# Shaping a nanobody against a PemK/MazF family toxin

The target, a type II toxin-antitoxin system toxin from Bacillaceae: MKPGDIYNVDFPFKPPFPPDGNNSKKRPALIIAISPDGTALALMVKITGSAPTLKYPNRIEIVHWSQANLDKESYAEIDTEEQFDLKEANTYRGTLNPLDFNNILSEYIKLKSRTRHTRRPAR

The starting nanobody: QVQLVESGGGLVQPGGSLRLSCAASRSTLIIIIMGWYRQAPGKERESVASHFIDGGTNYADSVKGRFTISRDNAKNTVYLQMNSLKPEDTAVYYCTTEGSLSDEESWGQGTQVTVSS

In silico complex, binder last:
Amino acid sequence: MKPGDIYNVDFPFKPPFPPDGNNSKKRPALIIAISPDGTALALMVKITGSAPTLKYPNRIEIVHWSQANLDKESYAEIDTEEQFDLKEANTYRGTLNPLDFNNILSEYIKLKSRTRHTRRPAR
Amino acid sequence: QVQLVESGGGLVQPGGSLRLSCAASRSTLIIIIMGWYRQAPGKERESVASHFIDGGTNYADSVKGRFTISRDNAKNTVYLQMNSLKPEDTAVYYCTTEGSLSDEESWGQGTQVTVSS
């Protein structure tokens, strides 16, 4: 697992589990960083046939989605962060083309920088 | 919660140098942005330097070419090398971090830098 990889990651819905079967849904997530302590930071990936809209300015296109083993037009949601432990059983899906990854990471950092600037220290 | 400990401040003559350090406590949180703000008496806090998780940096125009920010990810530590110090650099310098989750901005207690003859 490395930055630029896409994994199918469980969101544990915790107990008691639904009686009708699957306790979780696997969701595609783009790995953007890994801590020394074995925690991964990821962004949600949306696999959708819909064109990007101005209503979702935080969806960044994955131009080379087929090279990343995605089924169709896909987007990274740079405002939808996920963390998980690397010890969790997660399934590798694909790896982004470096141009897509660098673009998404740059847009993510820009978003975090804007929110940091507007969040004034309380004291 | 991330705990930040600054060190390396002090009194220095104009043209001198100081190296500030800021250690983040051990944490499972991924720190996206580490940086330095400063506040002089009677002034608002201003951003001095930032270090991003991709290795990118940003500097205030007033310090560019004189200050260098660096990061040791293995130690969760950021450094500010301050060269060619001027009296107008006199301020309390605060270490800051922006984490991977929405409420991860953290601030240190501050370290005083005084540039005077």

The site combines the target's strands around A33–L41 and E81–Q83 with a helix carrying L105, Y108, I109 and K112, followed by the basic R116 and R119. The nanobody's CDR1 lies against strands and helix, CDR2 against the helix, and CDR3 stretches from E81 to R119. Numbering is sequential along each chain, not by an antibody scheme.

All structures and binding outcomes here are computational predictions, not experimental measurements. Each step makes substitutions in the nanobody's baseline, the best design so far.

## CDR2 and its neighboring loops

The binder's S50, in CDR2, only grazes the target's R116. Were it to carry S50→T, how would it fare? Likely better, and T50 joins the baseline. The threonine makes no steady contact, but CDR1 gains contacts with the target's D37, while a salt bridge to R119 and a hydrogen bond to Q83 disappear. The benefit is probably indirect, perhaps through how the loops sit.

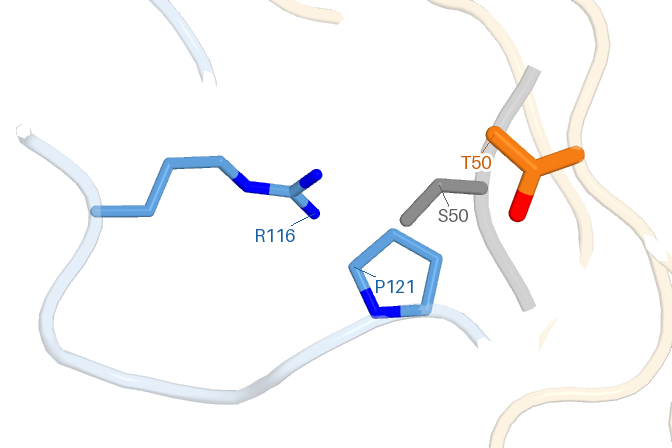
S50→T near the target's R116 and P121, with the old side chain gray, the new one orange and target residues blue. The close-ups each come from a single predicted structure, whose polar contacts are dashed; the description keeps to bonds found in a majority of the models.

What does T28→N + I30→E + N58→E + T96→Q do to recognition? T28 holds the target's D37, I30 nestles against its A33–S35, A40 and L41, and the other two lack steady contacts. Predicted recognition suffers badly, and no convincing complex forms. Burying a charge in I30's largely nonpolar seat is a plausible cause, though the four substitutions cannot be separated.

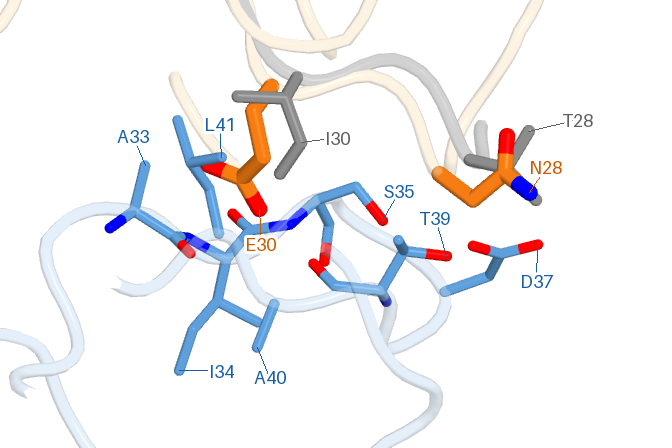
I30→E and T28→N overlaid on the baseline's pose, by the target's A33–S35, D37 and L41.

Would you order S27→M + F52→I + I53→Y + L101→K? S27 hydrogen-bonds to the target's S35 and D37, F52 and I53 rest on its I109, and L101 fits among its D79, E81, Y108, L111 and K112. Expected binding drops steeply, with no dependable placement. Disturbing all three loops together may simply remove too much.

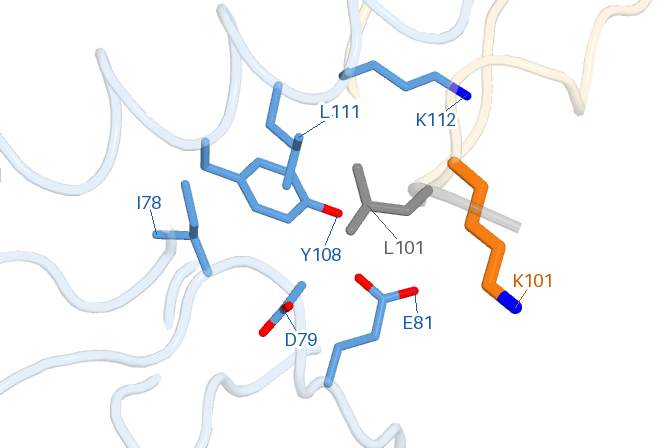
L101→K overlaid on the baseline's pose, among the target's E81, Y108, L111 and K112.

If the baseline acquires S27→D + N58→P + L101→D + E105→D, which way does binding move? S27 and L101 hold the contacts just described, N58 is free, and E105 forms salt bridges with the target's R116 and R119. Far downward, the model predicts, and the pose is uncertain. The aspartates at 27 and 101 would face the target's acidic D37 and E81, so repulsion may contribute.

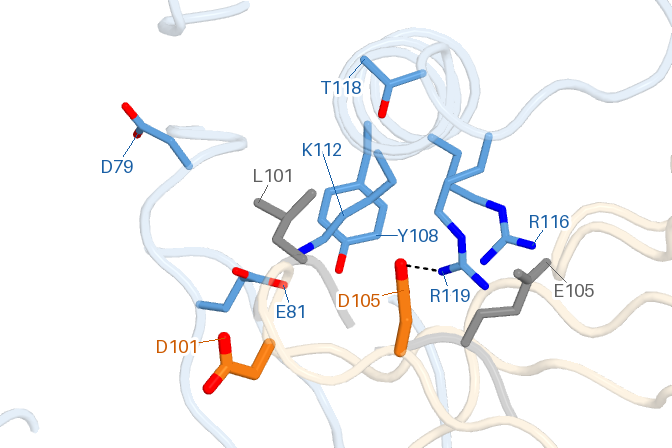
L101→D and E105→D with the target's D79, E81, R116 and R119.

## CDR1 and CDR3 between strands and helix

S100 touches the target's L41 and hydrogen-bonds to its E81 and, through the backbone, K112. How would S100→A fare? Likely worse than the baseline. Alanine keeps L41 but loses both bonds, and the pose shifts, trading CDR1's contacts with D37 for one with Q83. In this setting the hydroxyl seems to help position the binder.

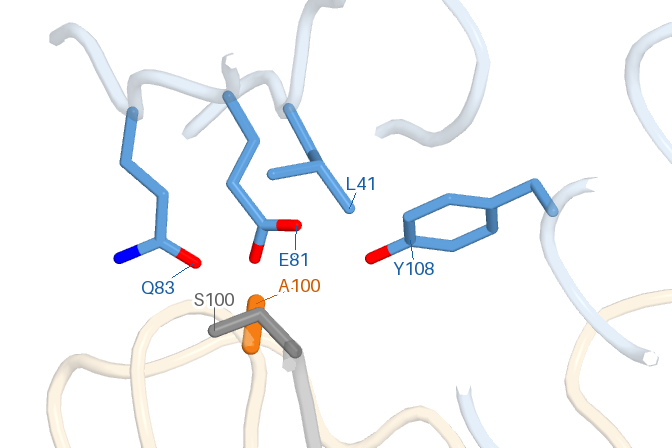
S100→A beside the target's L41, E81, Q83 and Y108.

The binder's I32 leans on the target's Y108. How does I32→L affect recognition? It suffers severely in the prediction, which finds no reliable pose. Leucine is just as large and greasy but branches farther from the backbone, so shape appears to matter here.

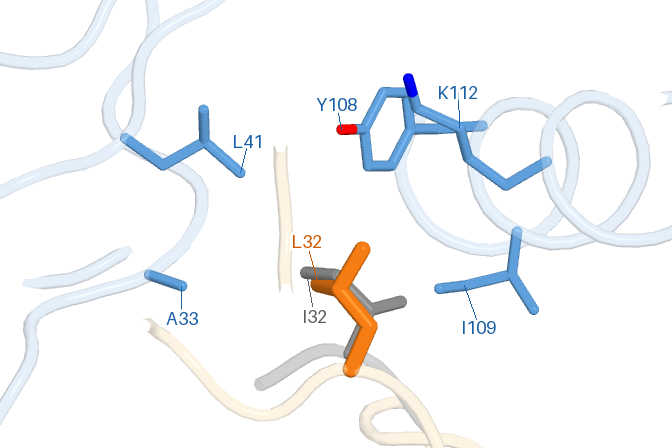
I32→L amid the target's L41, Y108, I109 and K112.

Is T28→I + D54→G + G99→A + L101→Y worth ordering? T28 meets the target's D37, D54 its L105 and I109, G99 bonds through the backbone to K112, and L101 sits between E81 and the helix. Predicted binding is far worse, without a settled complex. Added bulk at 99 and 101 could distort CDR3, but neither change is isolated.

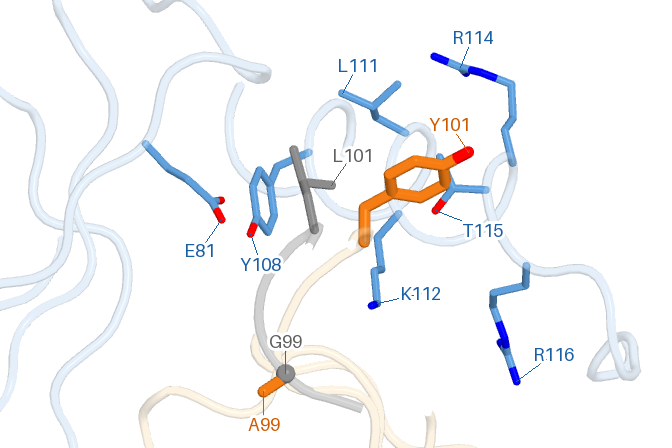
L101→Y and G99→A overlaid on the baseline's pose, by the target's E81, Y108 and K112.

Where does I30→S + I32→F + T96→S + G99→L take binding? I30 covers the target's patch around L41, I32 meets Y108, G99 bonds to K112, and T96 has no steady partner. Sharply downward, by prediction, with no trustworthy pose. Shrinking one anchor while enlarging two other contact residues may spoil the fit.

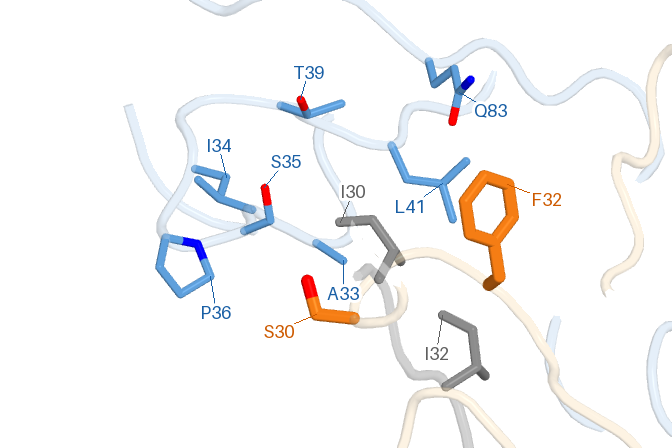
I30→S and I32→F near the target's A33–P36, L41 and Q83.

How would a binder with L29→M + I33→H + F52→V + E105→Y compare? L29 brushes the target's S35 and P36, I33 brushes K112, S113 and R116, F52 rests on I109, and E105 pairs with the arginines. Likely much worse, and again the model cannot place it. Lost salt bridges and thinner cover for I109 are both candidates.

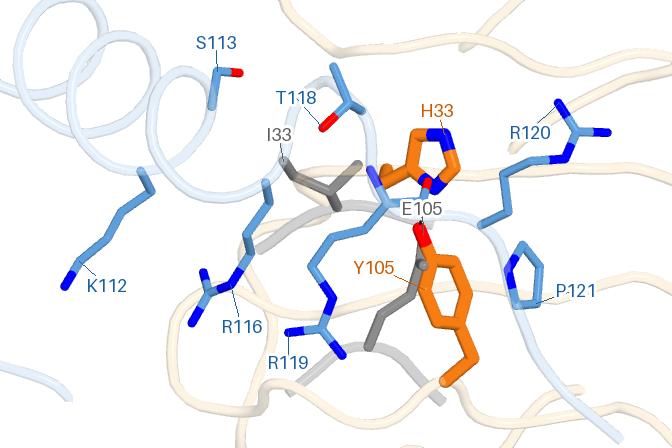
E105→Y and I33→H near the target's K112, S113, R116 and R119.

## The rim and the helix face

What happens to recognition with L29→R + D54→N + S100→A + E104→R? L29 skims the target's S35 and P36, D54 lies on L105 and I109, S100 touches L41 and bonds to E81 and K112, and E104 is free. Predicted recognition improves, and all four enter the baseline. N54 keeps the helix contacts, A100 keeps L41, and the new arginines only graze the target's Q83 and R119.

Removing a charge beside nonpolar residues may help at 54, but the contacts do not settle the credit. S100→A hurt on its own, so either its companions outweigh that cost or they change its setting.

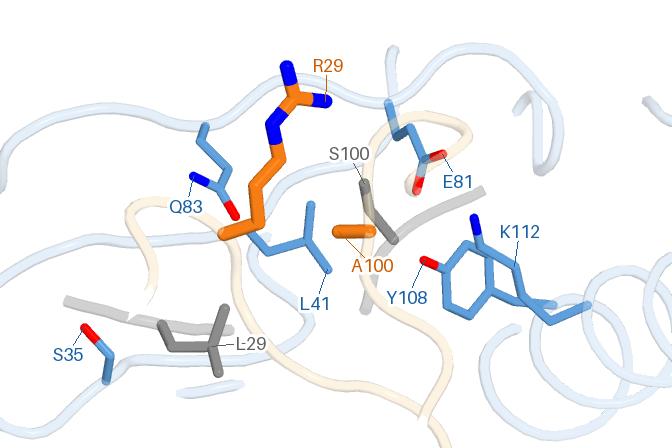
S100→A and L29→R with the target's S35, L41, E81 and Q83.

N54 now lies on the target's L105 and I109. Should we order N54→F? Expected binding is worse. The ring keeps both contacts and reaches the target's I32 and Y108 too, so the contacts do not explain the loss. Touching more of the target is no guarantee of a better fit.

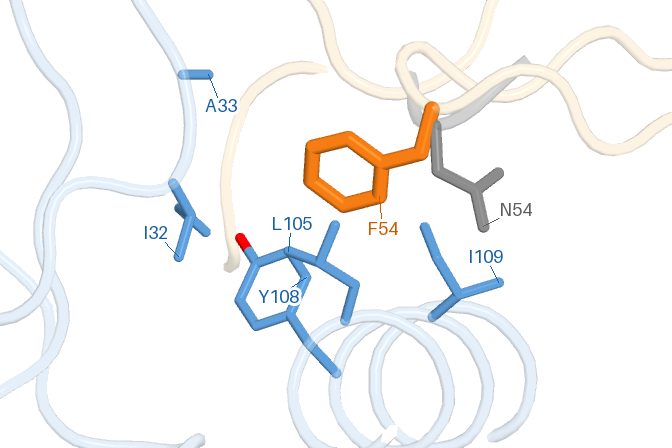
N54→F against the target's I32, L105, Y108 and I109.

L101 now rests on the target's E81 and bonds to it through the backbone. Which direction does L101→R move binding? It is expected to move steeply downward. Despite its opposite charge, the arginine only skims E81 and K112, and the backbone bond is gone. The binder's E98 gains a salt bridge to K112, which fails to compensate. Leucine probably seats this loop in a way that charge cannot.

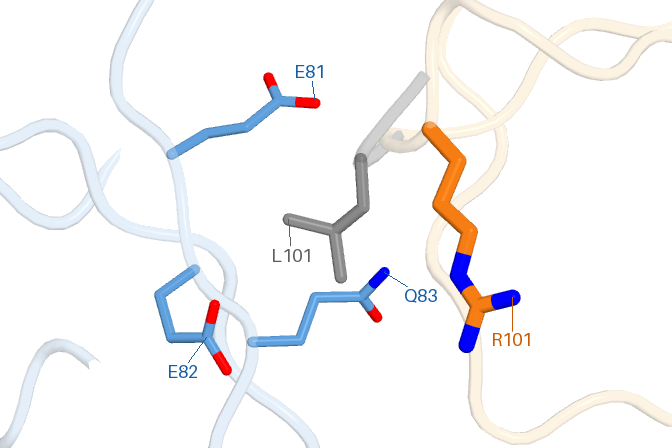
L101→R beside the target's E81, E82 and Q83.

How would I32→D + T50→Q + N54→I + A100→H fare? The binder's I32 contacts the target's Y108 and K112, T50 grazes R116, N54 meets L105 and I109, and A100 touches L41. Likely far worse. The pose shifts: Q50 reaches R116, I54 spreads along the helix, and H100 bonds to E81's backbone while L101 loses its bond to E81. D32 hydrogen-bonds to Y108 but lies close to the like-charged E81, a plausible penalty.

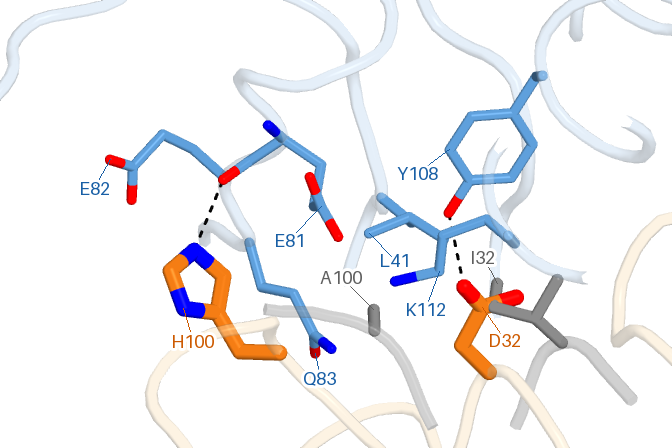
A100→H and I32→D among the target's L41, E81, Y108 and K112.

What is the effect of R29→L + T96→W + R104→L + E105→Q? R29 and R104 brush the target's Q83 and R119, while T96 and E105 have no steady partners in this baseline. Modeled recognition suffers greatly. The binder adopts a different pose, with W96 on the target's S35 and P36 and the other three out of steady contact. Peripheral residues may still govern how the loops are presented.

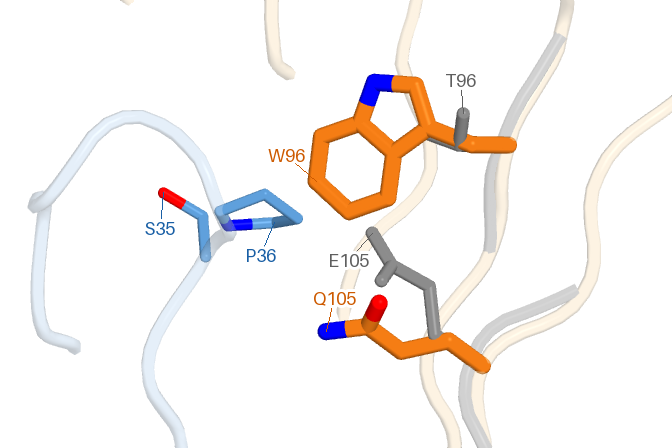
T96→W and E105→Q with the target's S35 and P36, the baseline binder superimposed on the variant's pose.

A100 touches the target's L41. Would A100→F be a good order? Predicted binding falls a long way. Phenylalanine keeps L41 and adds contact with E81 and a backbone bond to K112, so no lost contact accounts for this. The ring may be too bulky for the space.

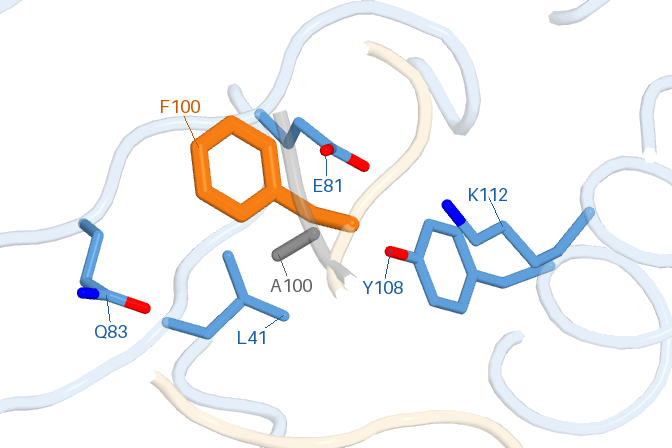
A100→F among the target's L41, E81, Q83, Y108 and K112.

Suppose the baseline takes R26→H + I30→S + I32→H + A100→Y: where does binding go? R26 is free, I30 covers the target's L41 patch and bonds through the backbone to Q83, I32 meets Y108 and K112, and A100 meets L41. Far downward in the prediction, with no credible pose. Losing both isoleucines and adding a ring at 100 echoes earlier failures, though no single cause is identifiable.

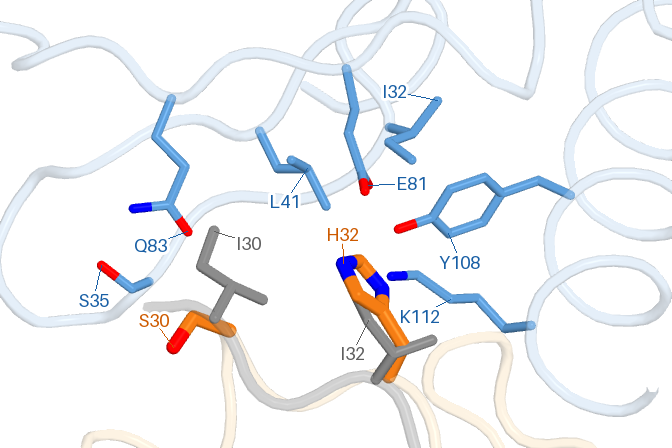
I30→S and I32→H overlaid on the baseline's pose, near the target's L41, Q83, Y108 and K112.

## Around the target's K112

E98 lies against the target's R116. Were the binder to carry E98→L, how would it fare? Likely better, and L98 enters the baseline. Leucine contacts both K112 and R116, while the binder's S102 gains a backbone bond to K112, D103 pairs backbones with H117, and E105 reaches R116. Lysine and arginine have long hydrocarbon stems, and covering them seems more useful than keeping an acid that formed no salt bridge in the baseline.

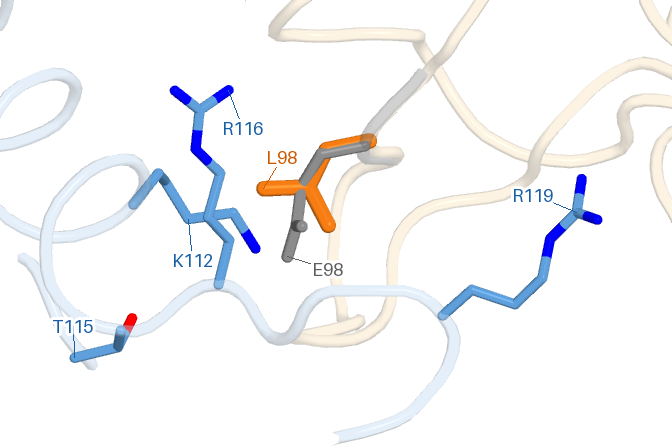
E98→L beside the target's K112, T115, R116 and R119.

The binder's I32 still sits on the target's Y108 and K112. What does I32→F do to recognition? It suffers, by prediction. The binder takes a different pose, with the ring on the target's A33, I34, T39–L41 and Q83. As with leucine, another hydrophobic side chain apparently cannot reproduce isoleucine's fit.

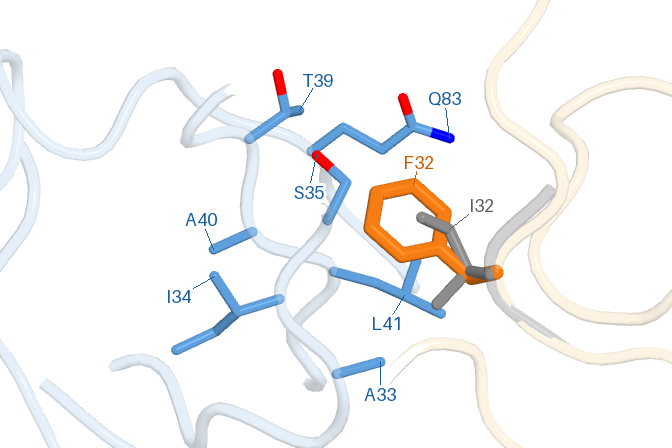
I32→F by the target's A33, I34, L41 and Q83, the baseline binder superimposed on the variant's pose.

## What the target asks of a binder

The best design carries L29→R + S50→T + D54→N + E98→L + S100→A + E104→R. Its modeled interface is confident, and it is predicted to bind far better than the start.

Its sequence: QVQLVESGGGLVQPGGSLRLSCAASRSTRIIIIMGWYRQAPGKERESVATHFINGGTNYADSVKGRFTISRDNAKNTVYLQMNSLKPEDTAVYYCTTLGALSDRESWGQGTQVTVSS

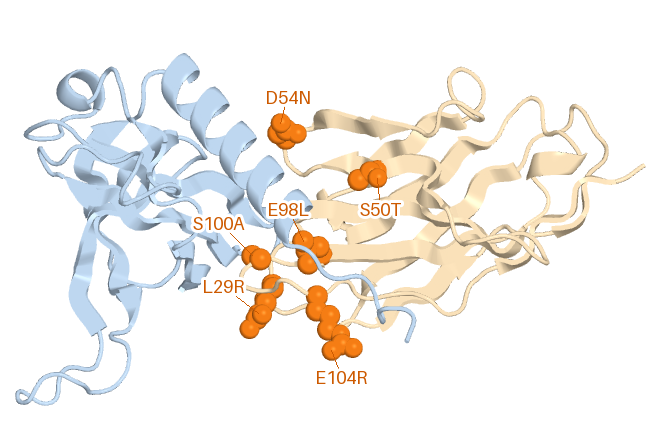
The whole final complex, with the target pale blue, the binder pale orange and side chains that differ from the start as orange spheres.

The predictions favor a closely fitted, largely nonpolar center. The binder's I30 covers the target's A33, A40 and L41, its I32 meets Y108 and K112, and F52 and I53 cover I109. Every variant replacing I32 does worse, including those with only leucine or phenylalanine there. Positions 30, 52 and 53 change only in groups, so their individual needs are less certain. At 54, asparagine is preferred to phenylalanine, and at 50, threonine to serine.

In CDR3, the predictions favor leucine at 98 against the target's K112 and R116, a small residue at 100 beside L41, and leucine at 101 against E81. Backbone hydrogen bonds from G99, L101, S102 and D103 secure the loop, and E105 supplies a salt bridge to R116. The predictions argue against rings at 32, 54 and 100, against charge at 101 and, more tentatively, against acids at 30 and 32.